Side-chain changes in a minibinder for a DUF3887 protein

The target is a DUF3887 domain-containing protein from Prevotellaceae.

Target sequence: MHMLNTLAIGACVAFATMTAFSSCGDSHTAKSYAKEFMEGQMARADVDYITWSPLDSTKHLTDSALQVMRATAKKTRLVKPGTTYQAPTAKLNFISLRYAIDKDTLMATFYLDDKLTGIVGVKANPVVKP

Starting binder: DEIELFQFFEVDSPSEIKEVFRKVIEEAKRIELKTGKKVPFAWIKIRDRKTGDIQFVLIDLRQ

Computed backbone of the complex, before any changes:
């Protein structure tokens, strides 16, 4: 077990460099698609968007794992039955959101294609009350 | 007056996750004692070192 990082959420340092702008712009794009998906395909209303993780990426989410994620979202009614998704790519971007509806604290993770053109999957994250 | 705690752990198996939660809760208490600020939520990013899978867990510490 290794502790790698203590504090990272919300630390988007914007510089007047092309790399820094691209990074902040990508996060903004991902958040926009996630909000759109939350309000549309998840039919969530009156959402308090509280905290976003940094945008990250993975090459380790297989097509079969994504199919399971999509099926679970449907089965648990996380998404509407007719939900449509963007086609996946080998590398996926992902961002997590802490949100609230009517005092309930919730967390979801949104996966996007490599070029950030849409949501390829969503899952509900555990919220543990010790 | 509040601190948002974020911690990142790498684990070799799911059996380690319970100890991760304990460590995060202890760290939150330590920060509250040291700073006088509340830690109402803790985010845990967990990477499985063998598979590369990443999950987030939120711990709700509000009383």
């Amino acid at each position: 077990m290794h502790m790698l990082n203590t504090l990272a959420i919300g630390a988007c340092v914007a510089f007047a460099t092309m790399t820094a702008f691209s990074s902040c712009g990508d996060s903004h794009t991902a958040k926009s698609y996630a909000k759109e998906f939350m309000e549309g395909q998840m039919a969530r209303a009156d959402v308090d968007y509280i905290t976003w993780s940094p945008l990250d990426s993975t090459k380790h989410l297989t097509d079969s794992a994504l199919q399971v994620m999509r099926a679970t979202a449907k089965k648990t009614r996380l998404v509407k039955p007719g939900t449509t998704y963007q086609a996946p790519t080998a590398k996926l971007n992902f961002i997590s959101l802490r949100y609230a509806i009517d005092k309930d604290t919730l967390m979801a993770t949104f996966y996007l294609d490599d070029k950030l053109t849409g949501i390829v999957g969503v899952k509900a994250n555990p919220v543990v009350k010790p | 007056d509040e601190i948002e705690l974020f911690q990142f752990f790498e684990v070799d198996s799911p059996s380690e996750i319970k100890e991760v939660f304990r460590k995060v809760i202890e760290e939150a208490k330590r920060i509250e004692l040291k700073t006088g600020k509340k830690v109402p939520f803790a985010w845990i990013k967990i990477r499985d070192r063998k598979t590369g899978d990443i999950q987030f867990v939120l711990i709700d510490l509000r009383q």

All structures here are computed, so every effect on binding is a prediction, not a measurement.

The first mutant is Phe8Ser+Val57Tyr. Phe8, in the binder's first strand, has no steady contact with the target, while Val57, in the third, rests on target Pro126. The pair is predicted to be helpful and becomes the current lead. Tyr57 stays on Pro126, and Ser8 forms backbone hydrogen bonds with target Leu4 and Asn5. Nearby, binder Ile3, Glu4 and Phe6 gain contacts with target Ala8, Ile9 and Leu7, respectively. Fuller strand pairing may explain the gain, though neither substitution can claim it alone.

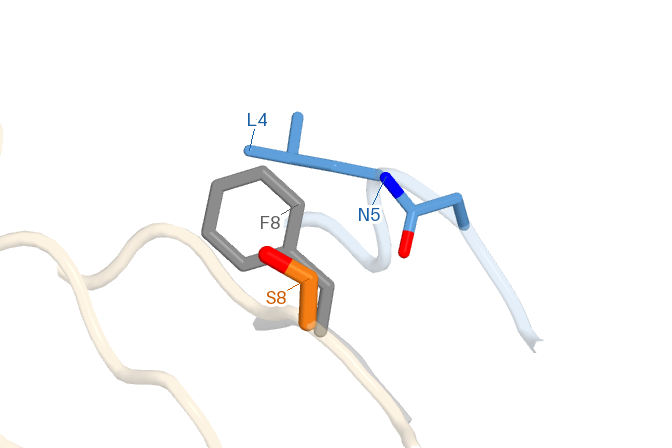
Phe8Ser beside target Leu4 and Asn5, with the old side chain in gray, the new one in orange and target residues in blue. Dashes in these pictures mark polar contacts in a single prediction; some don't hold up in repeat predictions, and the text doesn't count them.

Next is Glu4Asp+Trp43Phe. Glu4 makes a backbone hydrogen bond with target Ile9, a hydrogen bond to Thr51 and a salt bridge with Arg98. Trp43, in the second strand, lies across target Thr51 to Ser53, Ser96 to Arg98, and Met107. This mutant is expected to hurt badly. The binder shifts, Phe43 reaches only Met107, and Asp4 keeps Thr51 and Arg98 but loses Ile9. The shift probably drives the damage, but which substitution causes it is unclear.

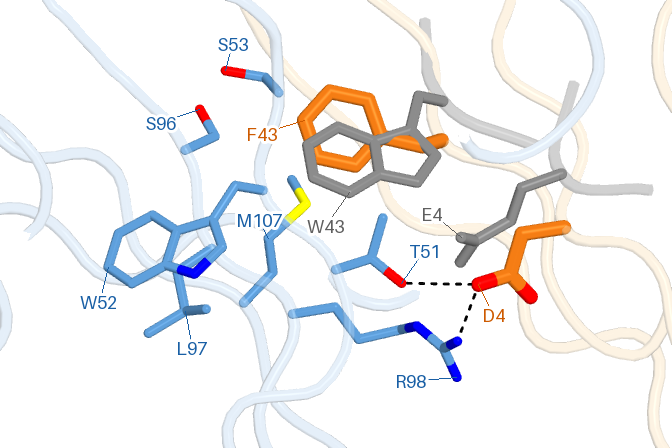
Trp43Phe and Glu4Asp with target Thr51, Trp52, Ser53, Ser96, Leu97, Arg98 and Met107.

In Asp1Val+Gly52Thr, the binder's first residue only grazes target Cys12, and Gly52, in the third strand, just brushes target His60. The result is predicted to be harmful. Val1 finds no steady partner. Thr52 does settle against His60, but the binder moves and its first strand loses backbone bonds to target Leu7 and Ile9, which likely outweighs the new contact.

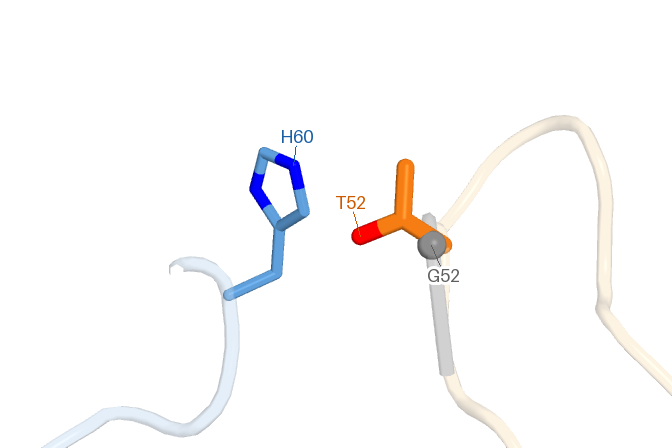
Gly52Thr next to target His60.

Phe6Trp changes a first-strand residue that pairs with the backbone of target Leu7 and touches Leu7, Ile9, Thr51 and Ser53. It is expected to hurt. Trp6 contacts only Ser53 and Pro54, and the neighboring bonds from Glu4 to target Ile9 and from Gln7 to target Thr6 disappear. The larger ring may not fit while the strands stay paired.

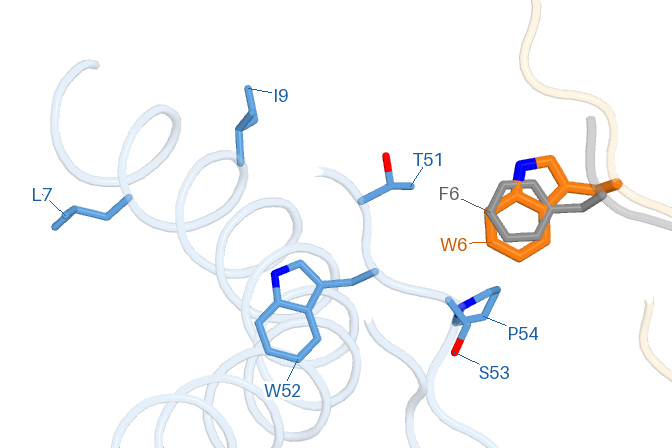
Phe6Trp among target Leu7, Ile9, Thr51, Trp52, Ser53 and Pro54.

Glu10Val+Lys37Met combines a strand site with a loop site. Glu10 pairs with the backbone of target His2 and leans on Leu4, whereas Lys37 has no steady partner. The combination is predicted to be harmful. Neither new residue holds on to the target, and backbone bonds to target Leu7 and Ile9 also go. Glu10 may help secure one end of the paired strands.

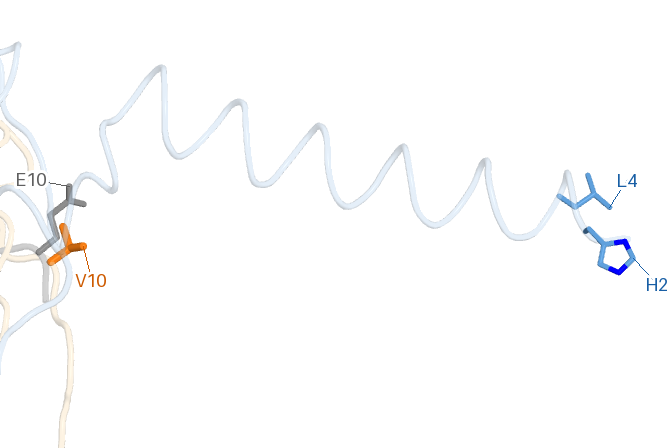
Glu10Val near target His2 and Leu4.

With Lys23Val+Tyr57His, the residues replaced are a helix lysine touching target Met1 and the tyrosine on target Pro126. This is predicted to be very harmful. No reliable binding arrangement emerges, so contacts cannot explain the result. Valine is a poor helix former and histidine offers proline a smaller, more polar ring, so either could contribute.

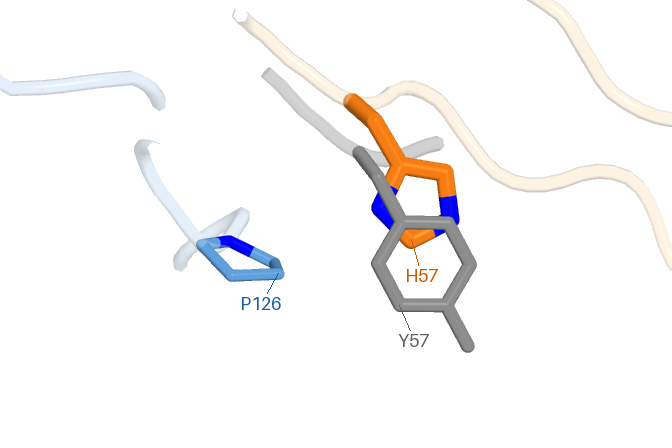
Tyr57His beside target Pro126.

Trp43Leu+Tyr57Ile swaps two aromatic residues for aliphatic ones. Trp43 covers the target's sheet around Ser53, Ser96 and Arg98, and Tyr57 sits on Pro126. The mutant is expected to hurt a great deal. Ile57 keeps Pro126 and adds Val128, but Leu43 retains only Ser53 and Met107. A branched side chain may cover this broad patch less well than a flat ring, although Ile57 could share the blame.

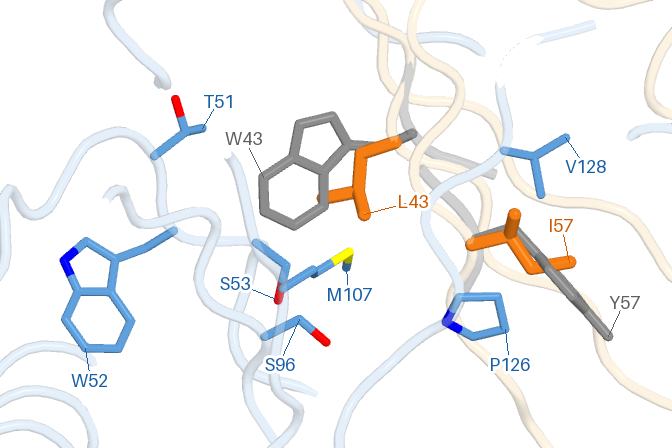
Trp43Leu and Tyr57Ile with target Thr51, Trp52, Ser53, Ser96, Met107, Pro126 and Val128.

Both substitutions in Ile54Met+Asp60His lie in the third strand. Ile54 touches target Phe94, while Asp60 pairs with the backbone of target Val128 and rests against Lys129. The prediction is strongly harmful, and the binder cannot be placed with confidence. Losing a negative charge near Lys129, or a strand-favoring isoleucine, might matter, but there are no contacts to check.

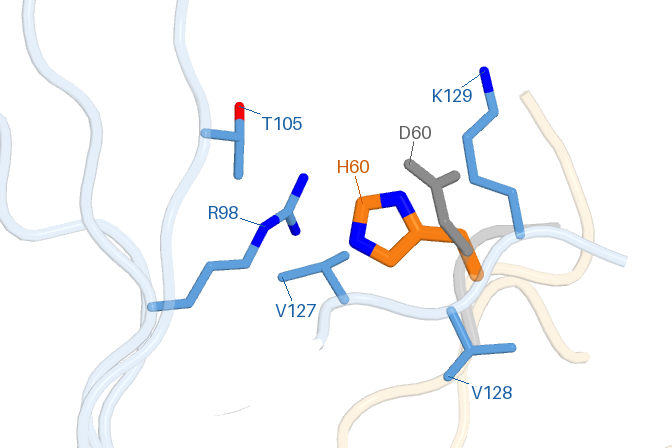
Asp60His near target Arg98, Thr105, Val127, Val128 and Lys129.

Lys37Met+Arg62Asn alters two loop residues. Lys37 has no lasting target contact, and Arg62 only skims target Thr105. The pair is predicted to be harmless but no improvement, so the current lead stays. Neither new side chain engages the target, suggesting that these positions contribute little. It also points to Glu10Val as the likelier culprit in the earlier Lys37Met mutant.

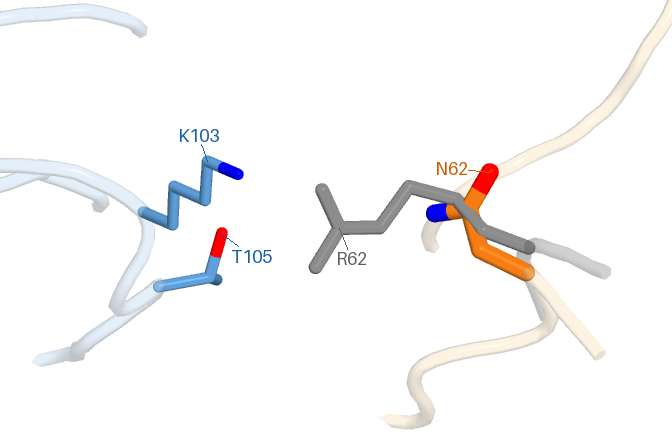
Arg62Asn near target Lys103 and Thr105.

Glu10Lys reverses the charge of the residue that pairs with target His2 and touches Leu4. This substitution is expected to hurt. Lys10 loses both contacts, the binder shifts, and backbone bonds to target Leu7 and Ile9 break. Since neutral valine shows similar losses, the cause seems to be the absence of glutamate more than the positive charge.

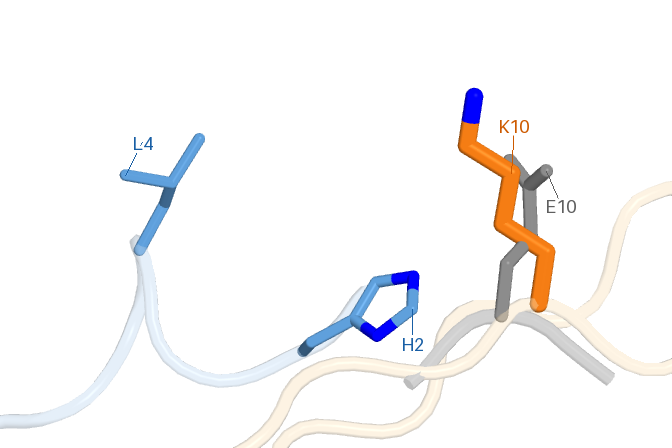
Glu10Lys beside target His2 and Leu4.

Glu4Ser+Tyr57Thr puts small polar residues in place of the glutamate that links target Ile9, Thr51 and Arg98 and the tyrosine on Pro126. It is predicted to be severely harmful, and the model yields no dependable complex. Serine cannot form the salt bridge and threonine has no ring to lay on proline, but their separate effects are unknown.

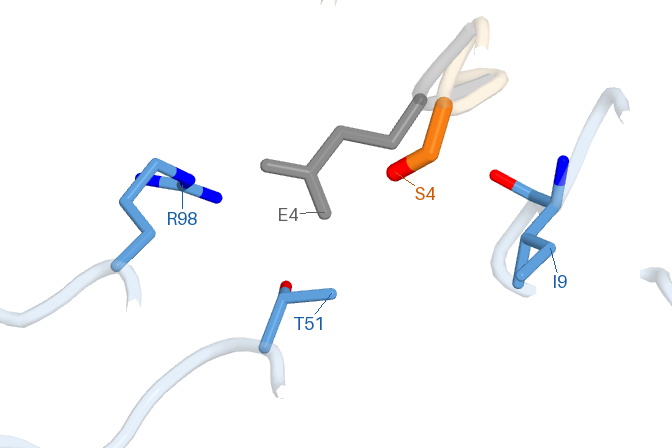
Glu4Ser, overlaid on the earlier design's pose, with target Ile9, Thr51 and Arg98.

Tyr57Phe removes just the hydroxyl from the ring on target Pro126. The change is expected to hurt. Phe57 still touches Pro126, yet the first strand loses contacts with target Leu7, Ala8 and Ile9. Local contacts do not explain this, but it cautions against crediting Ser8 alone for the first mutant's gain.

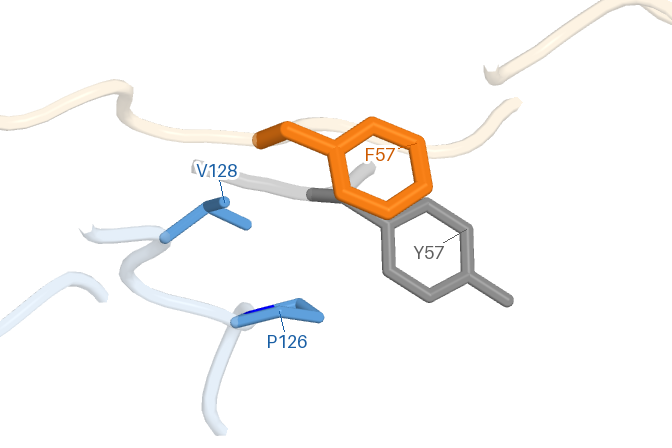
Tyr57Phe with target Pro126 and Val128.

In Glu2Ser+Glu16Val, Glu2 is a loop residue that grazes target Gly10 and Ala11. Glu16, in the helix, rests on target Met1 and hydrogen bonds to its backbone. Replacing both is predicted to be harmful. The binder shifts and loses first-strand pairing, leaving Ser2 faintly touching Met1 and Val16 faintly touching Ile9. Valine's side chain cannot hydrogen bond, so the target's N-terminus may have lost an anchor.

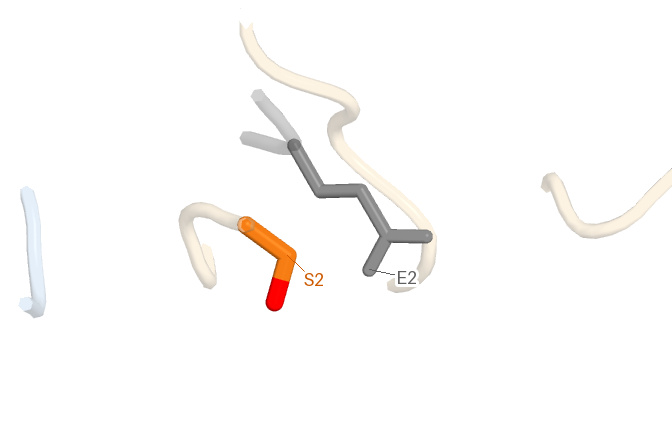
Glu2Ser, with no target residue close enough to be drawn.

Phe56Asn replaces a third-strand residue whose ring touches target Ser53, Phe94 and Ser96 and whose backbone hydrogen bonds to Asn125. It is expected to help, and this mutant becomes the current lead. Asn56 keeps the backbone bond and gives up the ring's contacts, while binder Phe6 loses target Thr51 and Gln55 loses Lys123. The contacts offer no clear reason for the gain. Perhaps the ring crowds this part of the interface.

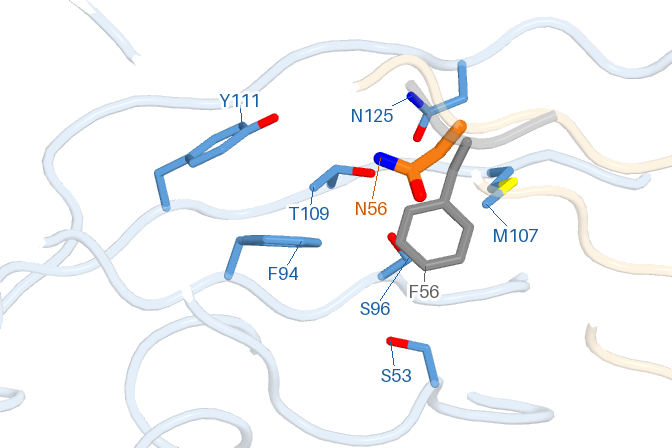
Phe56Asn among target Ser53, Phe94, Ser96, Met107, Thr109, Tyr111 and Asn125.

Glu4Arg+Tyr57His replaces the partner of target Ile9, Thr51 and Arg98, along with the ring on Pro126. The mutant is predicted to be highly harmful, with no trustworthy placement on the target. Arg4 would bring a positive charge toward Arg98, which could repel it. However, His57 also appears in an earlier mutant that fares as poorly, so charge may be only part of the cause.

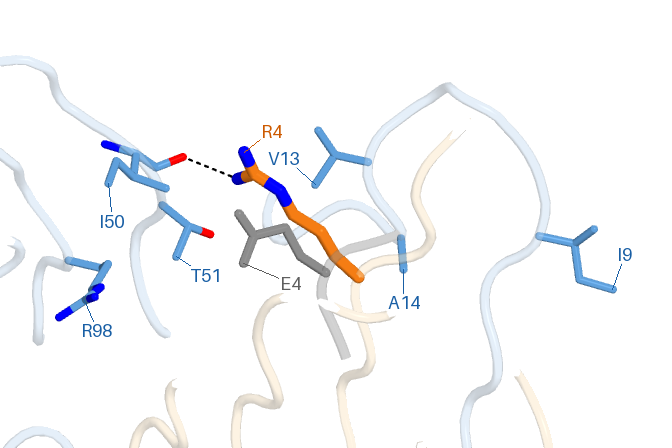
Glu4Arg with target Ile9, Val13, Ala14, Ile50, Thr51 and Arg98.

Glu4Asp on its own shortens the same residue, which contacts target Ile9, Thr51 and Arg98. It is predicted to be harmless, about level with the current lead, and is not carried forward. Asp4 loses Thr51 but keeps the backbone bond to Ile9 and the salt bridge to Arg98. The negative charge probably matters more than the exact length.

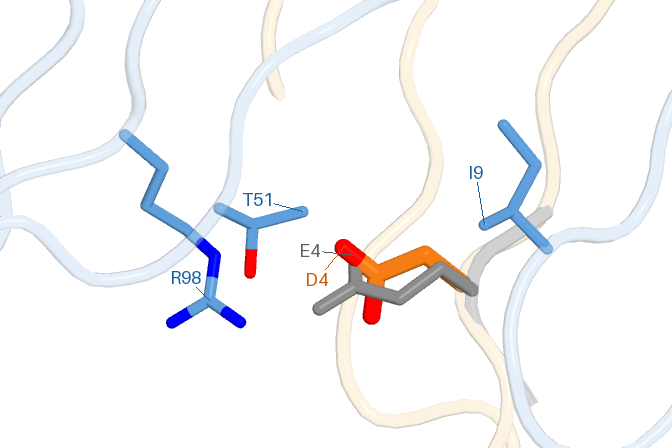
Glu4Asp beside target Ile9, Thr51 and Arg98.

In Trp43Phe+Ile59Val, Trp43 spans target Thr51, Ser53, Ser96, Leu97, Arg98 and Met107, and Ile59, in the third strand, touches target Val128 and Pro130. The pair is expected to help and becomes the current lead. Phe43 keeps the whole patch, Val59 keeps only Pro130, and binder Arg62 loses a hydrogen bond to target Thr105. These contacts do not explain the gain or say which substitution supplies it. Phe43 earlier belongs to a very harmful prediction, alongside Asp4, Phe56 and Ile59, so its fit probably depends on its surroundings.

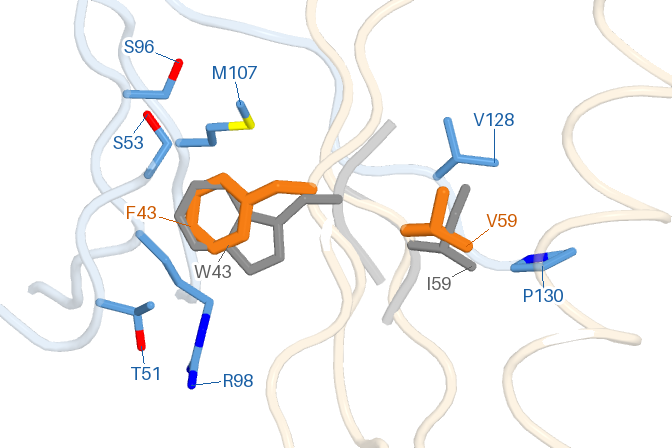
Trp43Phe and Ile59Val with target Thr51, Ser53, Ser96, Arg98, Met107, Val128 and Pro130.

That mutant is the best overall. It carries Phe8Ser+Trp43Phe+Phe56Asn+Val57Tyr+Ile59Val, has a confidently modeled interface, and is predicted to bind far better than the starting design.

Final binder: DEIELFQSFEVDSPSEIKEVFRKVIEEAKRIELKTGKKVPFAFIKIRDRKTGDIQNYLVDLRQ

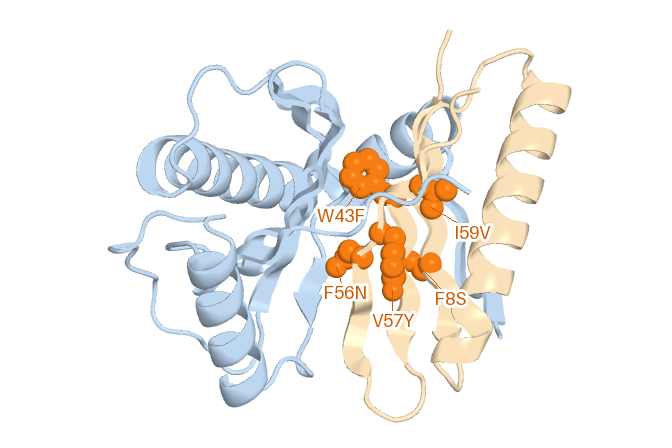
The final complex, with the target in pale blue, the binder in pale orange and side chains that differ from the start as orange spheres.

The predictions favor a binder that pairs backbones with both ends of this target. Binder positions 4, 6, 8 and 10 run along target His2 to Ile9, while Leu58 and Asp60 pair with target Pro126 and Val128. In the first strand, the preferred side chains are an acid at 4 facing target Arg98, phenylalanine over tryptophan at 6, and glutamate at 10. Serine at 8 is favored in combination with tyrosine at 57, which lies on target Pro126 and outperforms even phenylalanine.

Between those ends, the models favor an aromatic ring at binder position 43 on the patch around target Ser96, Arg98 and Met107, and asparagine over phenylalanine at 56. Valine at 59 suits target Pro130 when it accompanies Phe43. Glu16, Lys23, Ile54 and Asp60 are prudent to keep, though each is only tested in a pair, while loop positions 37 and 62 appear tolerant. Above all, the predictions argue against substitutions that shift the binder or loosen its first strand, even when they add a contact elsewhere.